Side-chain preferences of a minibinder against peptide-methionine (R)-S-oxide reductase

The surface considered here, on peptide-methionine (R)-S-oxide reductase, comprises a helix near the amino terminus and an adjoining patch of loops and strands. The binder is a helical protein of 69 residues. All structures are computed, and each change in binding reflects a model's assessment of the interface, not a measurement.

Target sequence: MFKSSAFRTFVRNMSKSDSEWRAILSPEQFRVLRQGGTEAPYTGEYTNTPASDVGYYECAGCKYPLYKANTKFKAHCGWPAFYEALPGAVKIYRDESHGMIREEMRCSNCDGHLGHVFKGEGYKTPTDERHCVNSVSIKFNPQDQQS

Starting binder: DLEELKKIFEEQAKRNATLAAYILIVGYEEGEDKEILKAILEDILEKYKEYFPEETYKELKEILEKLKQ

In silico complex, binder last:
């Protein structure tokens, strides 16, 4: 029996087409991760989940690790919030439409839409950043991430 | 297709070199095809050296040297 390969899985997910994604993602996952949608506030699985000393959140599409669970904090904004992503895990895109400055976050591996990051709001966290992430874009993994 | 794989990793190195390195290290540790890994590493370490943190570059170079044996 051939062993599953994480290398090949990551590579495949970097080049997967929208039709291939649609075949494996739920409709809401596809709408958010691939089409840039936003889940309704206060409806997501992880909106009210507390921070944890163990575990991490991975991309729901490609499973690449995104956030340690201990960076989650309560921002009372209707979506799960994190103050820091794992190194290199998210790519930031600047958006100045409609007179607002917004920074979109996407998974660095599969380019899936995660949400937006807001800076300088005065939170008592190490970074004073709020990574406002759609719950449907992530999945909690209770095990420690290994490099 | 090796040339397609090279292009995928070239794009990833420019987009996020740390992620590209992580995936290649995973491939090495899992025992992926040595010729494939060698070809990709030779290509991106030559063309995109400046994108990698020094520690990361050294680790990938060590892997490449081991693959050449």

Each mutant is compared with the parent sequence, the best design up to that point. The starting binder has no reliably predicted position on the target.

The first mutant combines Ile8 to Val, Leu19 to Phe, Ile40 to Leu and Tyr51 to Arg, and is predicted to bind far better. A defined complex emerges, with Val8 in binder helix 1 against target Met14, and Phe19 in helix 2 against target Tyr64, Ser108 and Asn109. Leu40 in helix 3 grazes target Phe7, while the loop residue Arg51 makes no consistent contact. No substitution can be credited individually, and all four enter the parent sequence.

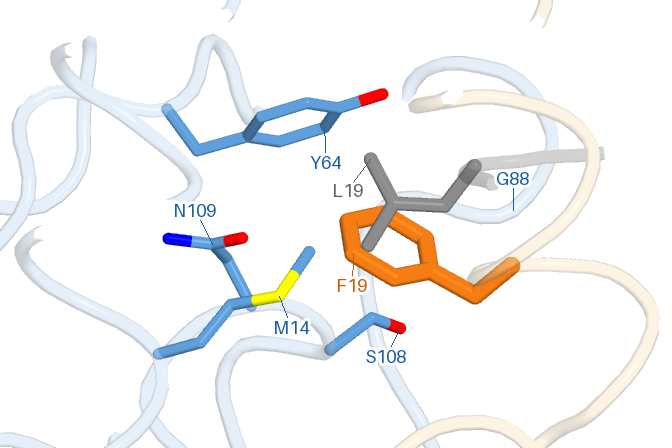
Leu19 to Phe near target Met14, Tyr64, Ser108 and Asn109, with the old side chain gray, the new one orange and target residues blue. Throughout, dashed lines are the polar contacts of just the one model drawn; the text follows the consensus of the predictions, so the two can differ.

Ile23 to Asn, in helix 2, is expected to weaken the complex greatly. The isoleucine lies against target Phe7, Phe10, Met14 and Tyr64, whereas the mutant cannot be placed reliably. A polar amide probably suits these largely nonpolar surroundings poorly.

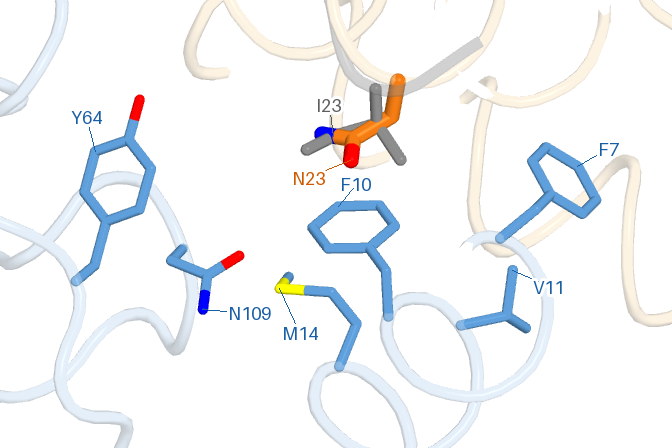
Ile23 to Asn with target Phe7, Phe10, Met14 and Tyr64.

For Phe19 to Glu, the computed result is much weaker binding. The ring's contacts with target Tyr64, Ser108 and Asn109 give way to an uncertain arrangement. Glutamate offers no broad nonpolar face, and burying its charge is likely to be costly.

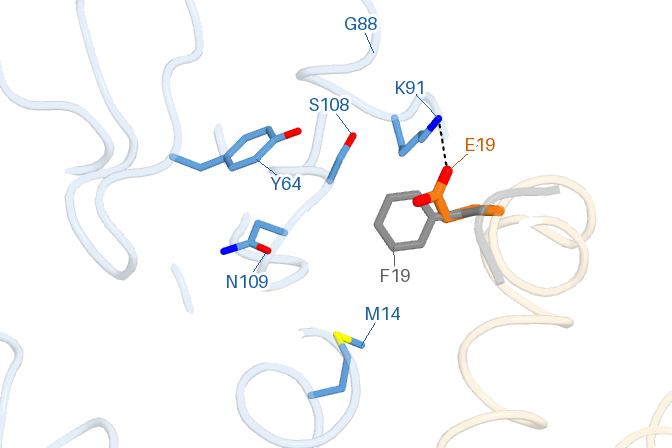
Phe19 to Glu with target Tyr64, Ser108 and Asn109.

After Val26 to Ile, in helix 2, the modelled binder holds the target more tightly than the parent sequence does. Valine reaches only target Phe7, but isoleucine also reaches Phe10, and binder Val8 gains contact with target Ser15. The extra carbon plausibly fills space beside the two rings. Ile26 is carried forward.

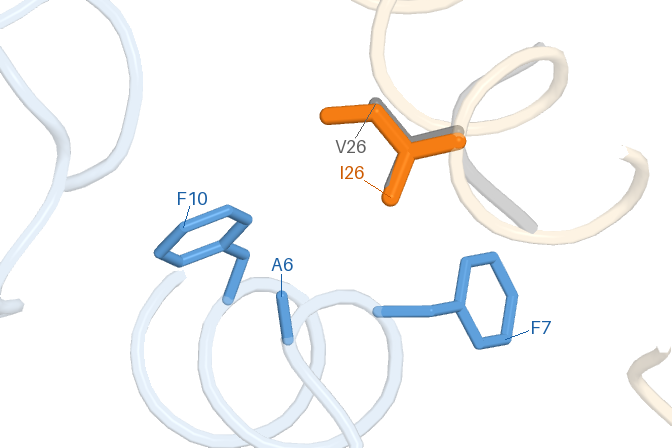
Val26 to Ile with target Ala6, Phe7 and Phe10.

Phe19 to Met with Leu24 to Phe is predicted to leave the binder far less able to bind. Met19 keeps target Tyr64 and Ser108 but exchanges Asn109 for Ala89, and position 24 in helix 2 loses its light touch on target Phe7. Binder Asn16 gains hydrogen bonds to target Ser108 and the Gly88 backbone, evidently without compensating. Losing the rigid ring at 19 may matter, although neither substitution is isolated.

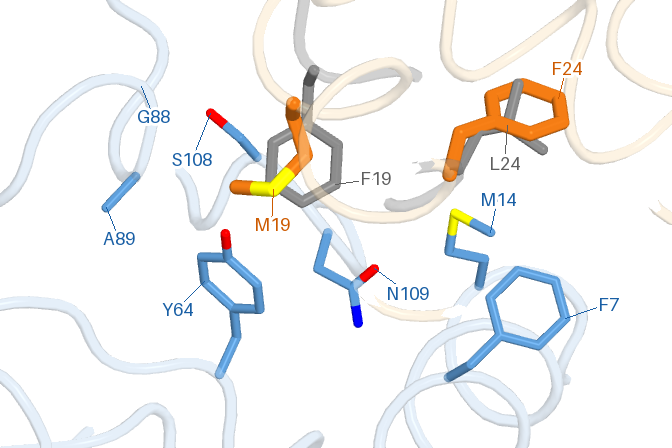
Phe19 to Met and Leu24 to Phe with target Phe7, Tyr64, Ala89, Ser108 and Asn109.

With Val8 to Ala, Asn16 to Ile, Tyr22 to Asp and Glu30 to Arg applied, predicted binding is sharply reduced. No dependable complex remains. In the parent sequence, Val8 meets target Met14 and Ser15, Asn16 and Tyr22 touch the target only lightly, and Glu30 in helix 2 hydrogen-bonds to the backbone of target Ala6 and Phe7. An acid suits the exposed amides at the start of a helix, so the charge reversal is one plausible cause.

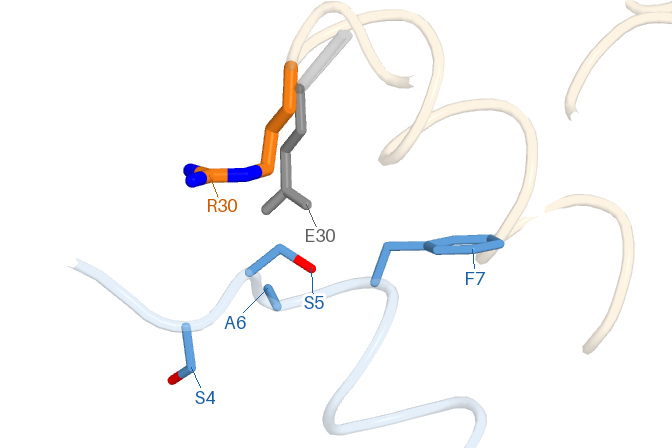
Glu30 to Arg, laid onto the parent's pose, with target Ser5, Ala6 and Phe7.

The mutant carrying Asn16 to Asp and Ile26 to Leu binds far worse in the model. Its placement is unresolved. The loop residue Asn16 only brushes target Lys91 and Ser108 in the parent sequence, while Ile26 rests on Phe7 and Phe10. Either the added charge or leucine's different branching could be responsible.

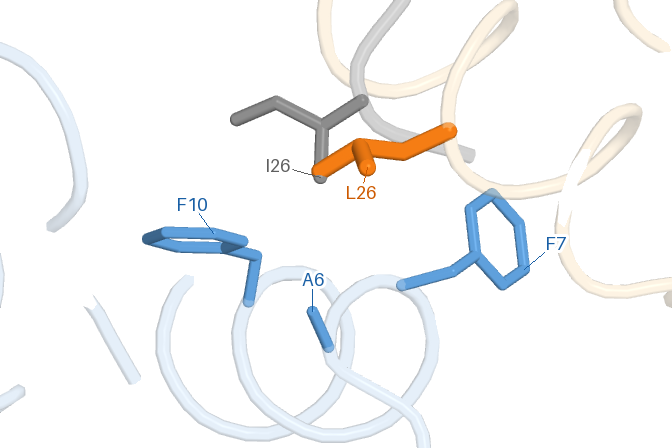
Ile26 to Leu with target Ala6, Phe7 and Phe10.

Together, Tyr22 to Asn, Ile26 to Tyr, Glu32 to Tyr and Leu37 to Gly are expected to weaken the complex severely. The model finds no convincing arrangement. Binder Ile26, Glu32 and Leu37 all contact target Phe7 in the parent sequence, and Glu32, in a loop, forms a salt bridge with target Arg8. The mutant removes that acid, may crowd position 26 and puts a flexible glycine in helix 3, so the causes cannot be separated.

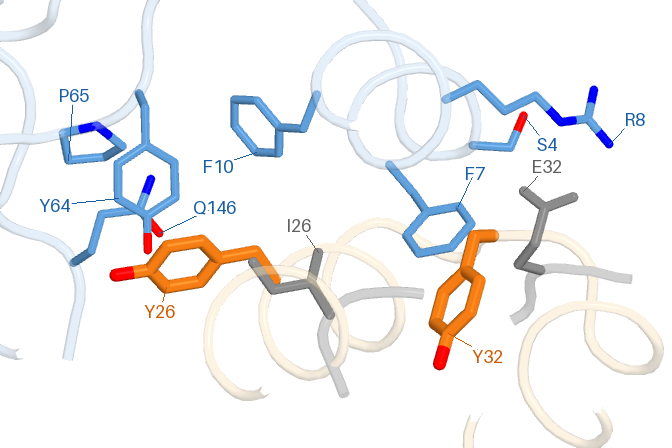
Ile26 to Tyr and Glu32 to Tyr with target Phe7, Arg8 and Phe10.

The calculation for Thr18 to Asp, in helix 2, gives much weaker binding. Neither residue consistently touches the target. Binder Ile26 loses target Phe10, while binder Tyr22 and Glu32 settle against target Tyr64 and Arg8, respectively. These shifts suggest an indirect effect but do not explain its size.

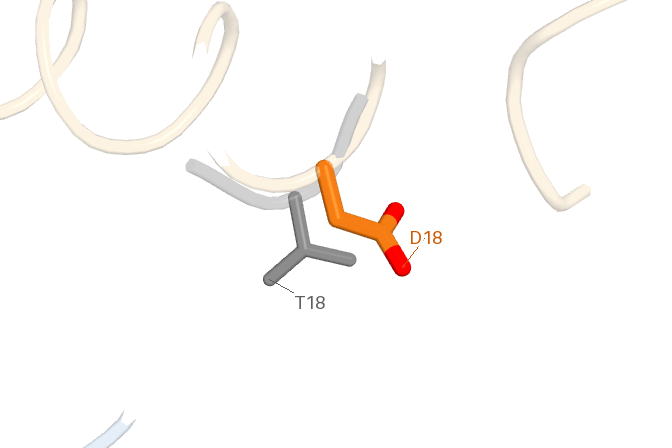
Thr18 to Asp, with no target residue close enough to be drawn.

After Ile26 to Lys, the binder is predicted to hold the target far more loosely than the parent sequence does. The packing on target Phe7 and Phe10 is replaced by no reliable arrangement. A charged amine is probably a poor partner for the patch that valine and isoleucine both accommodate.

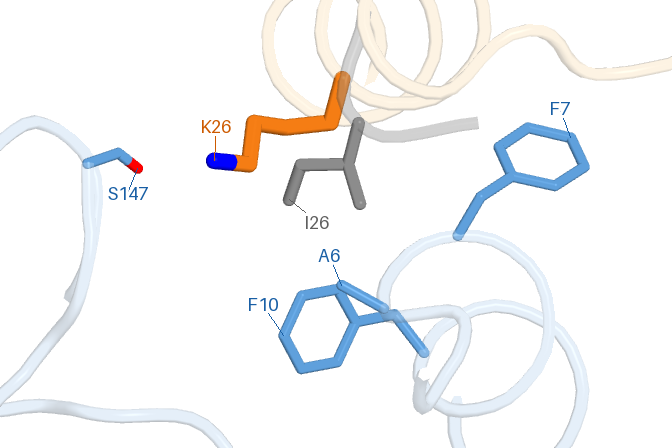
Ile26 to Lys with target Ala6, Phe7 and Phe10.

Gly27 to Ala, in helix 2, leaves the modelled binder less able to bind. The new methyl presses on target Phe7, which glycine only skims. Binder Thr18 gains target Pro87 and Gly88, and binder Asn16 hydrogen-bonds to Ser108, but binder Val8 and Gln12 both lose target Met14. Even this small addition may tilt the binder, drawing helix 1 away.

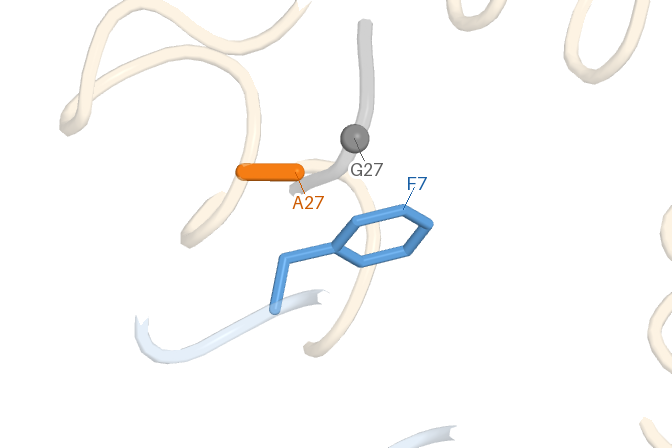
Gly27 to Ala with target Phe7.

With Phe9 to Trp, Gln12 to Ala, Ile26 to Val and Glu32 to Leu, computed binding is greatly reduced. The complex becomes indeterminate. In the parent's helix 1, Phe9 contacts target Phe7 and Val11, and Gln12 contacts Met14. Val26 supported a complex earlier, so the larger ring, shortened side chain or lost salt bridge to target Arg8 probably contributes.

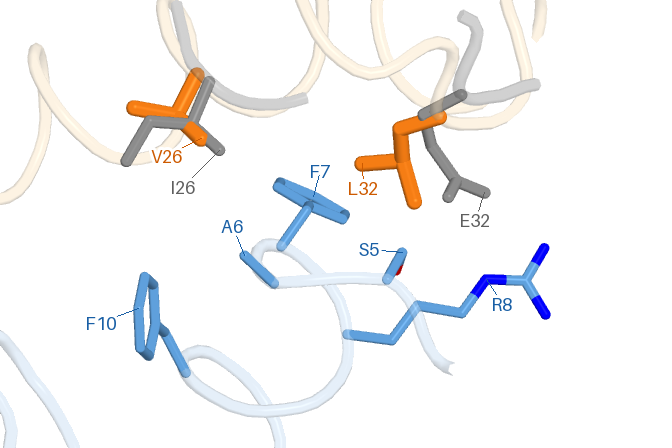
Ile26 to Val and Glu32 to Leu, laid onto the parent's pose, with target Phe7, Arg8 and Phe10.

The Asp43 to Glu mutant, altered in helix 3, is predicted to bind worse. Neither acid maintains contact with the target, and binder Phe9 even gains target Met14. The contacts leave this result unexplained.

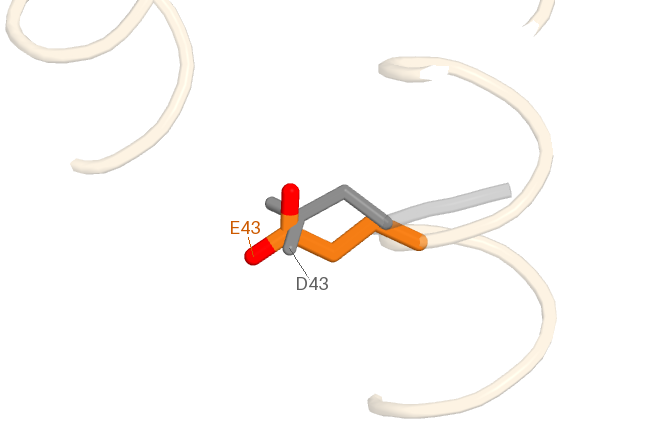
Asp43 to Glu, with the old binder laid onto the new pose and no target residue close enough to be drawn.

Val8 to Ala, Phe19 to Ile, Leu37 to Met and Leu40 to Ala are jointly expected to weaken the complex greatly. No trustworthy placement is found. Side chains shrink at positions facing target Met14, Tyr64 and Phe7, so a cumulative loss of packing is plausible, even though all remain nonpolar.

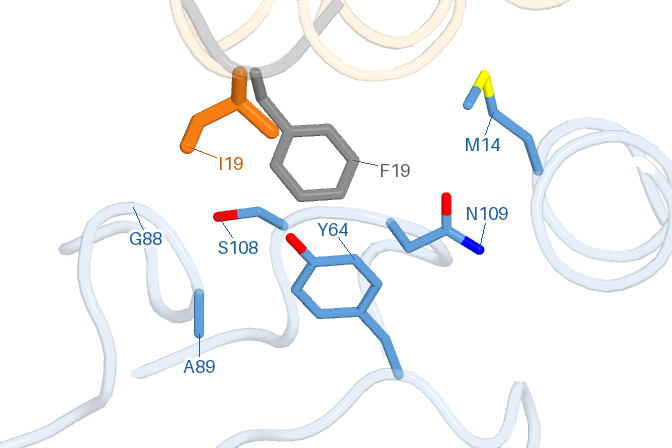
Phe19 to Ile, laid onto the parent's pose, with target Tyr64, Ser108 and Asn109.

For Leu5 to Ile, in helix 1, the computed outcome is much weaker binding. Both residues merely graze target Val11, and binder Phe9 gains target Met14. Nothing in these contacts accounts for so large a loss.

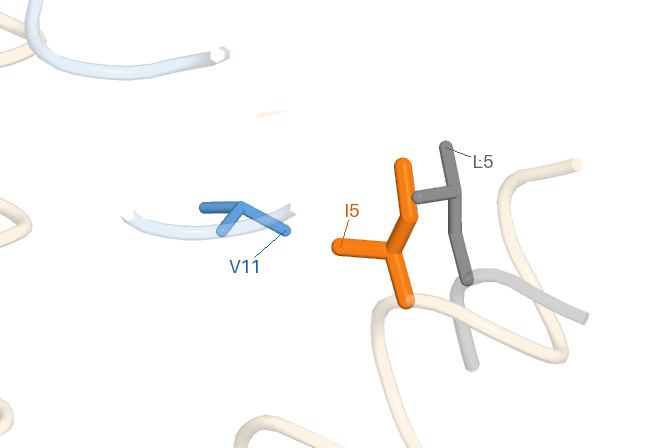
Leu5 to Ile with target Val11.

After Glu4 to Ile together with Leu5 to Ile, the modelled binder holds the target more tightly than the parent sequence does. Ile4 lightly touches target Ser15, where glutamate had no stable contact, and Ile5 now packs against target Phe7 and Val11. Binder Val8 gains target Phe10 and Val11 but loses Ser15, binder Phe9 trades Val11 for Phe10, and binder Ile23 loses Met14. Since Ile5 alone is unfavorable, Ile4 makes the difference in this pairing, perhaps by letting helix 1 reseat itself. Both substitutions are kept.

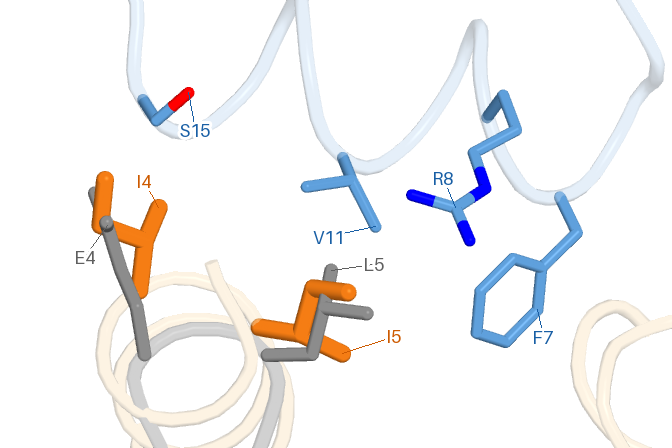
Glu4 to Ile and Leu5 to Ile with target Phe7, Arg8, Val11 and Ser15.

This mutant is the best design overall, with a confidently modelled interface and far better predicted binding than the start. It carries Ile4, Ile5, Val8, Phe19, Ile26, Leu40 and Arg51.

Final binder: DLEIIKKVFEEQAKRNATFAAYILIIGYEEGEDKEILKALLEDILEKYKERFPEETYKELKEILEKLKQ

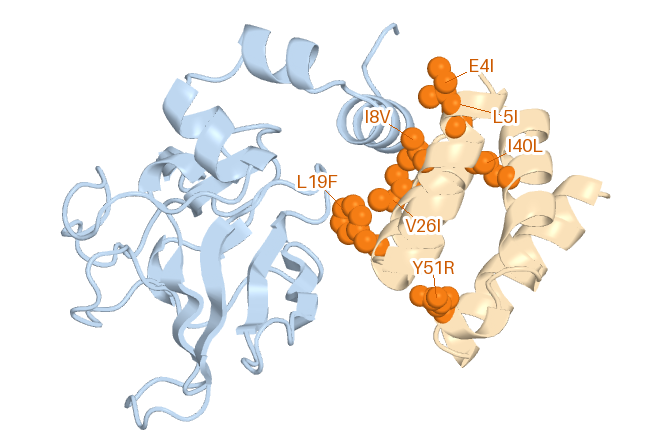
The final complex, with the target pale blue, the binder pale orange and side chains that differ from the start as orange spheres.

The predictions favor a close nonpolar fit around target Phe7, Phe10, Val11 and Met14. Binder Ile5, Val8, Phe9, Ile23, Leu37 and Leu40 provide it, assisted by Gln12, while the aromatic Phe19 spans target Phe10, Tyr64, Ser108 and Asn109. Isoleucine is preferred at 26, although it is not among the final model's main contacts, and glycine is preferred to alanine at 27. Ile5 is favored only alongside Ile4.

Polar partners line the edges. Binder Asp1 and Glu32 pair with target Arg8, binder Asn16 hydrogen-bonds to target Ser108, and binder Arg15 pairs with target Asp111 despite the nearby like charge of Arg106. None of these binder residues is tested alone. The predictions argue most clearly against glutamate at 19, asparagine at 23 and lysine at 26, each of which replaces nonpolar packing with a polar or charged group. They also disfavor aspartate at 18 and glutamate at 43, even though neither position has steady contact with the target in those mutants.